A nanobody against a DUF424 domain-containing protein

Target, a DUF424 domain-containing protein: MPQLRIRHTQGETLVTICDEELIGEKFEEGELKLEVKNSFYEGKEASVEECINALKEATIANLVGSIVKHAIKAQIINPKNVLRIQDVPHAQMARL

Starting nanobody, numbered sequentially along the chain: QLQLVESGGGLVQPGGSLRLSCAASGFTFSLFNMAWVRQPHGKGLEYIATILFFGSQTWYSDSVKGRFTISRDNAKNTLYLQMNSLKPEDTAMYYCAKTSLGQGPFGDIDYKGQGTQVTVSS

Modelled complex:
């Protein structure tokens, strides 16, 4: 199940979504280093539908794992802007 | 060896403009989000602008939104900050920052340069 966390900070709506099993893990490939810190990503279990709805309201988003493909299908994330570190997809989004 | 070298600071009157540059080396610039942060004398760091590695998405703090423009030239390994309508409260040391993947509303700072001073005073 995805872990969903929503924060309101400095006038922004920050949405982070991560596969539960990836929380606490570190991934490195070449120059890229992704650390999936509990303090940033740990949230509550949420369905894919709940995650996509939260992303529609986000002004900043940070995605790690299986949700990235769903965010692409929902046209929230451009596939050209996805990084893959040890096959773990990662994407970020910021709205004006 | 990783380097971020800021330039373009100086003394300017209120309402004036400055353009800051940051020359990056020692890493693949186009893979990383970049930010400008500032530190007024005796105060903490303030994130003011972020640009994602693909260059089309930006974020600005409310204090600078509409006045400052972040941009990057991945071919030249250079980050820019165009600062317009400068105010005395913009006086600070300005740092170019390479941010990490995966955390913080704007990413953790992996590395920041030595900074360039901007002073807005009549």
């Amino acid at each position: 199940m995805p872990q969903l966390r929503i924060r309101h900070t400095q006038g922004e709506t920050l949405v982070t979504i991560c596969d539960e099993e990836l929380i606490g893990e570190k991934f490195e490939e070449g120059e890229l280093k992704l650390e999936v810190k509990n303090s940033f990503y740990e949230g509550k279990e949420a369905s894919v539908e709940e995650c996509i709805n939260a992303l529609k309201e986000a002004t900043i988003a940070n995605l790690v794992g299986s949700i990235v493909k769903h965010a692409i299908k929902a046209q929230i994330i451009n596939p050209k802007n996805v990084l893959r570190i040890q096959d773990v997809p990662h994407a970020q989004m910021a709205r004006l | 060896q990783l380097q971020l070298v800021e330039s373009g600071g100086g003394l300017v009157q209120p309402g004036g403009s400055l353009r800051l540059s940051c020359a990056a080396s020692g890493f693949t610039f186009s893979l990383f989000n970049m930010a400008w942060v500032r530190q007024p004398h005796g105060k903490g760091l303030e994130y003011i602008a972020t640009i994602l590695f693909f260059g089309s998405q930006t974020w600005y703090s409310d204090s600078v939104k509409g006045r400052f423009t972040i941009s990057r030239d991945n071919a030249k390994n250079t980050l820019y900050l165009q600062m317009n309508s400068l105010k005395p409260e913009d006086t600070a040391m300005y740092y170019c920052a390479k941010t990490s993947l995966g955390q913080g509303p704007f990413g953790d700072i992996d590395y920041k340069g030595q900074g360039t001073q901007v002073t807005v005073s009549s």

All structures and outcomes here were computed rather than measured, and real binding may differ.

The first variant, T58->A/Q103->G, changed binder T58, which grazed target A94 and L96, and binder Q103, which lay against target K37. Predicted binding improved greatly, and this became the working design. A58 kept the same faint contacts, while G103 brushed target E35, K37 and F40. Glycine may have let the loop settle closer, but neither swap was tested alone.

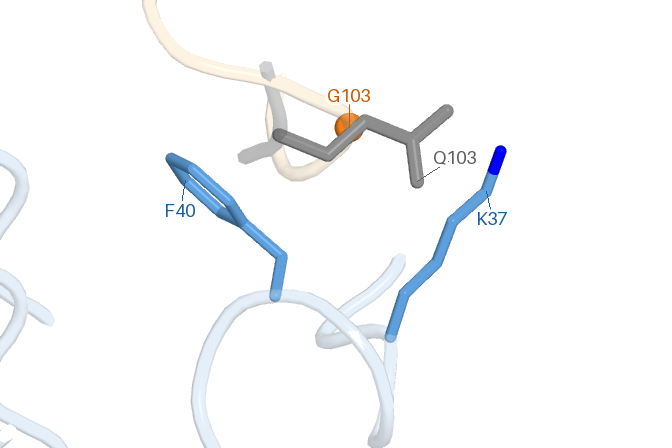
Q103->G near target K37 and F40, with the old side chain gray, the new one orange and target residues blue. Only one of the repeated predictions is pictured each time, with dashes for its possible hydrogen bonds; a bond that most other predictions lack is treated as absent in the text.

T28->F replaced a threonine that hydrogen-bonded to target E31 through both backbone and side chain. With this swap, the complex was expected to be far less stable. No reliable pose emerged, perhaps because phenylalanine put a bulky, nonpolar ring where a hydroxyl had met an acidic residue.

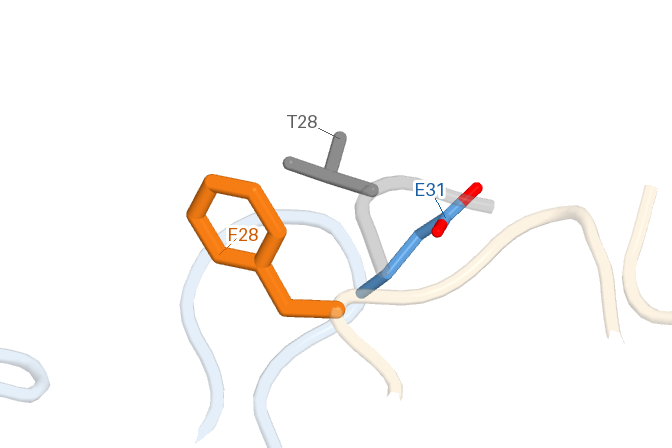
T28->F beside target E31.

N33->Q/G104->M lengthened an asparagine hydrogen-bonded to target Q92 and replaced a glycine that skimmed target F40 and N62. Predicted affinity went sharply down. Q33 lost the bond, M104 only grazed target L14 and F40, and binder F53, Q57 and L101 each lost a contact. Either larger side chain could have unsettled the fit.

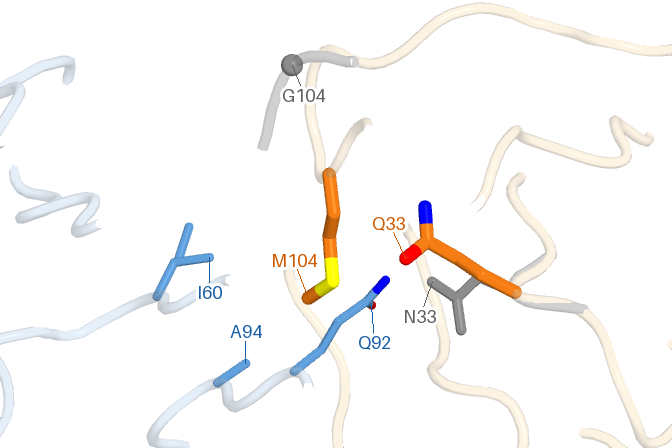
G104->M and N33->Q with target I60, Q92 and A94, the old binder laid onto the new pose.

F54->G removed a ring that rested on target N81. The verdict on predicted binding was much worse. Glycine scarcely reached N81, suggesting that the ring supplied useful contact surface even against a polar residue.

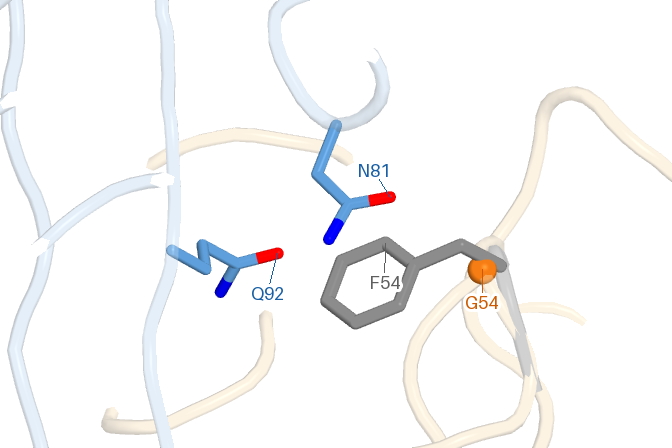
F54->G near target N81 and Q92.

T28->W/Q57->W/D108->E altered three polar contacts: T28's hydrogen bonds to target E31, Q57's hydrogen bond to the backbone of target A94, and D108's salt bridge with target K37. Modelled binding worsened greatly. The binder could not be placed with confidence, so the cause stayed uncertain, although the loss of T28 was again a suspect.

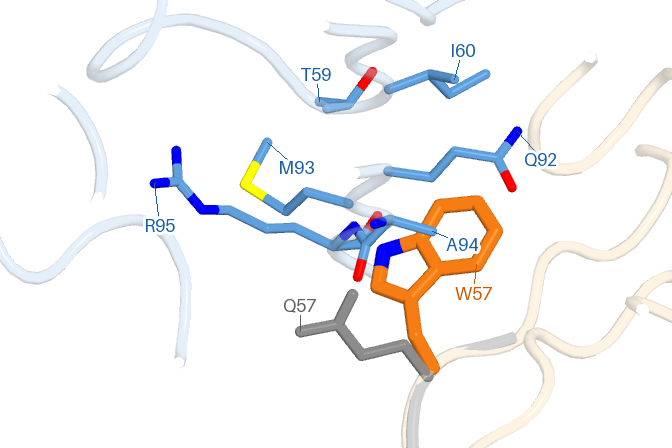
Q57->W near target I60, M93 and A94, the variant laid onto the earlier design's pose.

In F27->Y/F32->W/G104->D, the old F27 had grazed target E31, F32 had leaned on target E31 and L32, and G104 had skimmed target F40 and N62. Once the binder acquired these swaps, the complex was predicted to be more stable, and all three entered the working design. Y27 stayed peripheral, W32 kept only the L32 contact, and D104 settled against F40. Elsewhere, binder W59 reached target A94, and binder D62 formed a backbone hydrogen bond to target Q10. This wider footprint may explain the gain.

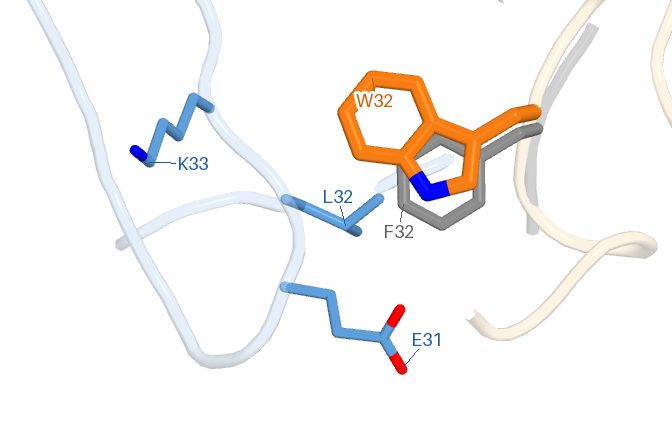
F32->W beside target E31, L32 and K33.

G102->S added a small side chain where the binder's backbone hydrogen-bonded to target Y41 and N62. Computed affinity fell steeply. No dependable pose was found. The close approach probably left no room for a side chain, or required a backbone shape that only glycine adopts easily.

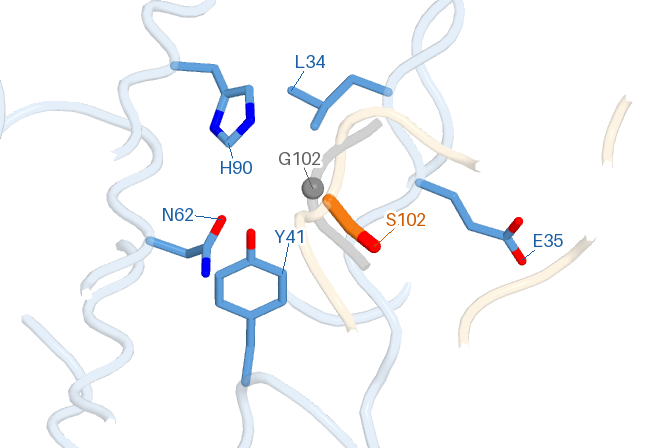
G102->S among target L34, E35, Y41, N62 and H90.

L101->R replaced a leucine nestled among target L32, K33, L34, L83, I85 and H90. Binding was judged far worse in the prediction. Arginine held only L83 and H90, binder G102 lost its bond to target N62, and binder W32 and P105 slipped from target L32 and I60, respectively. A long, charged side chain probably suited this largely hydrophobic pocket poorly and disturbed the surrounding loop.

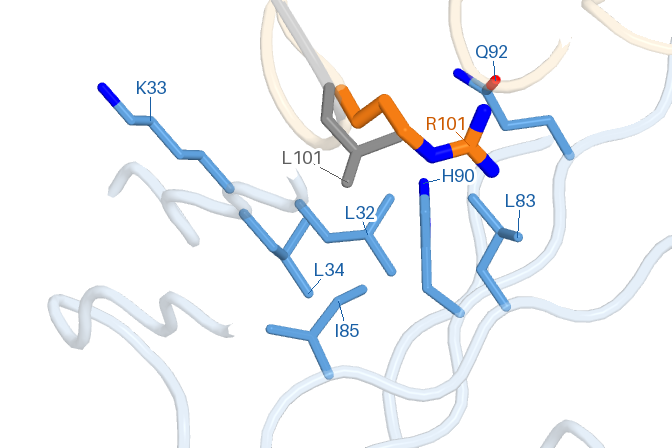
L101->R among target L32, L34, L83, I85 and H90.

D104->G removed the aspartate lying against target F40, restoring the starting residue. Predicted binding worsened greatly. Glycine made only glancing contact with target F40 and N62, binder D62 and K65 lost their hydrogen bonds to target Q10, and binder W59 traded target A94 for E12. This reversal isolated the value of D104, which appeared to steady the interface beyond its own contact.

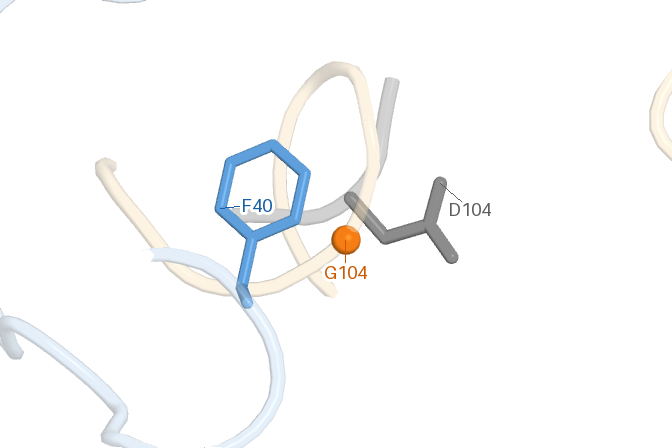
D104->G beside target F40.

W32->F restored another starting residue, replacing a tryptophan that rested on target L32. With phenylalanine back, the complex was expected to be more stable, and this became the working design. F32 met both target E31 and L32, so the smaller ring seemed to fit better. The earlier triple swap had probably gained despite its tryptophan.

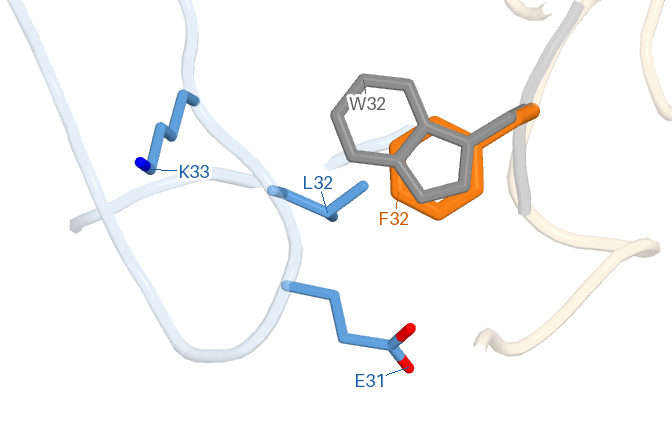
W32->F beside target E31, L32 and K33.

T28->Y/F54->Y changed the threonine bonded to target E31 and the ring resting on target N81. Predicted affinity dropped sharply. Y28 merely brushed target E31 and L32, and binder F32 lost its hold on both. Y54 hydrogen-bonded to the backbone of target A94, and neighboring contacts were rearranged. The losses around E31 plausibly outweighed the new bond, though Y54 may also have hurt.

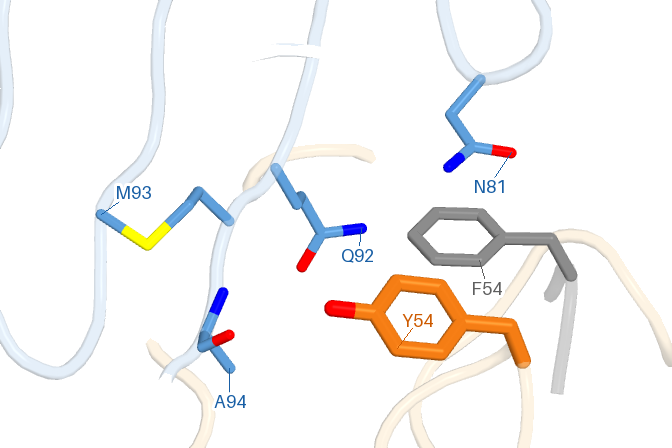
F54->Y near target N81, Q92, M93 and A94.

F32->Y/G102->Y/D108->E altered the ring on target E31 and L32, the glycine bonded to target Y41 and N62, and an aspartate that by now only grazed target K37. The computed verdict on binding was much worse. There was no trustworthy pose. Since even serine had been poorly tolerated at binder position 102, tyrosine there was the likeliest cause.

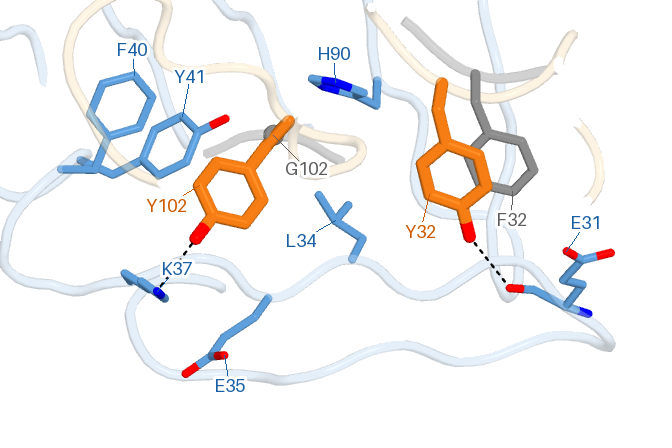
G102->Y and F32->Y with target E31, L34, Y41 and H90.

F53->N/G102->V replaced a ring lying across target N81 and L83, together with the glycine bonded to target Y41 and N62. Binding was predicted to worsen greatly. The binder's placement was uncertain. Branched valine may have crowded the loop, while asparagine offered L83 little hydrophobic surface.

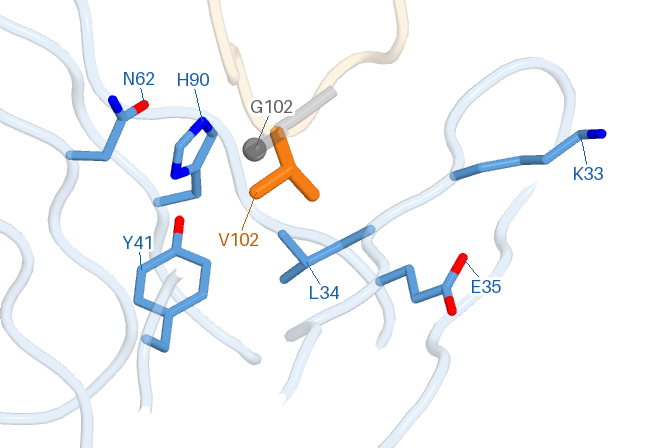
G102->V among target L34, Y41, N62 and H90.

L31->I reshaped a leucine in light contact with target E31, L32 and L83. With the isomer in place, the modelled complex was far less stable. I31 sat more firmly on L32, but binder G102 lost its bond to target N62. Branching nearer the backbone may have shifted the binder, though the contacts did not fully explain so large an effect.

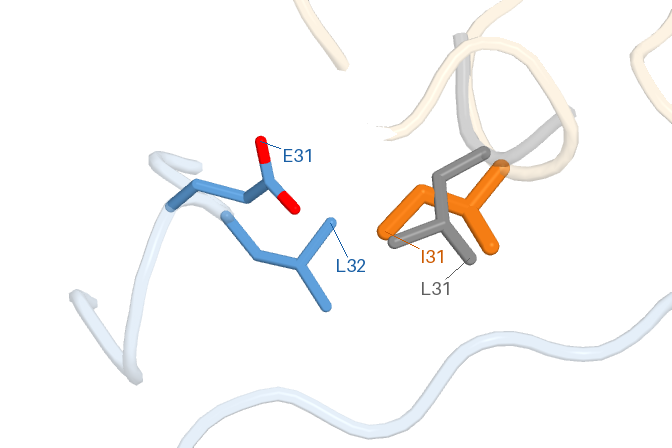
L31->I beside target E31 and L32.

T28->K/Q57->M/P105->M replaced the hydrogen-bonding partners of target E31 and A94, along with a proline seated against target L14, F40 and I60. Expected affinity went far down. No reliable pose remained to apportion the loss. Any attraction between lysine and E31 apparently could not offset giving up the hydroxyl, the amide and the rigid ring.

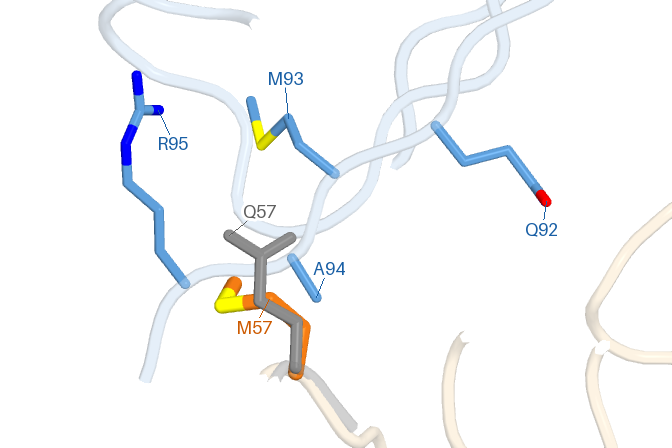
Q57->M near target Q92, M93, A94 and R95, the variant laid onto the earlier design's pose.

F54->Q/Q57->A/G102->Y changed the ring on target N81, the amide bonded to target A94, and the glycine bonded to target Y41 and N62. The verdict was much weaker predicted binding. The pose was unresolved, as in every variant that gave binder position 102 a side chain, although the other two swaps may have contributed.

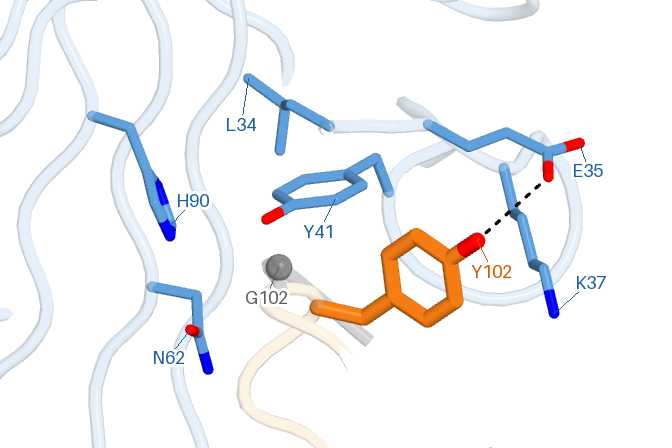
G102->Y among target L34, E35, Y41, N62 and H90.

The best design overall was the working design reached with W32->F. It differed from the start by F27->Y/T58->A/Q103->G/G104->D and was predicted to bind far better, in a confidently modelled complex.

Final sequence: QLQLVESGGGLVQPGGSLRLSCAASGYTFSLFNMAWVRQPHGKGLEYIATILFFGSQAWYSDSVKGRFTISRDNAKNTLYLQMNSLKPEDTAMYYCAKTSLGGDPFGDIDYKGQGTQVTVSS

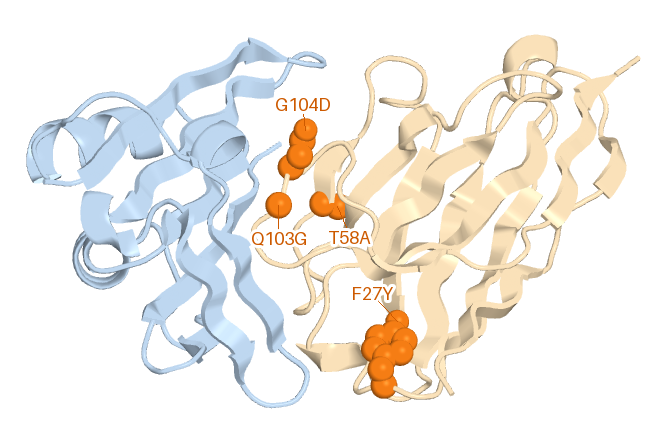
The whole final complex, target pale blue and binder pale orange, with side chains that differ from the start as orange spheres.

The predictions favored a close-fitting binder loop from positions 101 to 106. Leucine at 101 filled the hydrophobic pocket around target L32, L34 and I85. Glycine at 102 offered its backbone to target Y41 and N62, and glycine at 103 also bonded to N62. Aspartate at 104 lay against target F40, while binder P105 and F106 covered target I60.

Around that loop, they favored a small hydrogen-bonding threonine at 28 for target E31, leucine over isoleucine at 31, phenylalanine over tryptophan at 32, and a ring at 54 against target N81. Binder N33 and Q57 supplied amides to target Q92 and the backbone of A94, though neither was changed alone. Binder L52, F53 and W59 added nonpolar surface, and binder D62 and K65 bonded to target Q10, with K65 also pairing with target E12. The predictions argued against a side chain at 102, arginine at 101, bulky replacements at 28, and glycine at 54 or 104.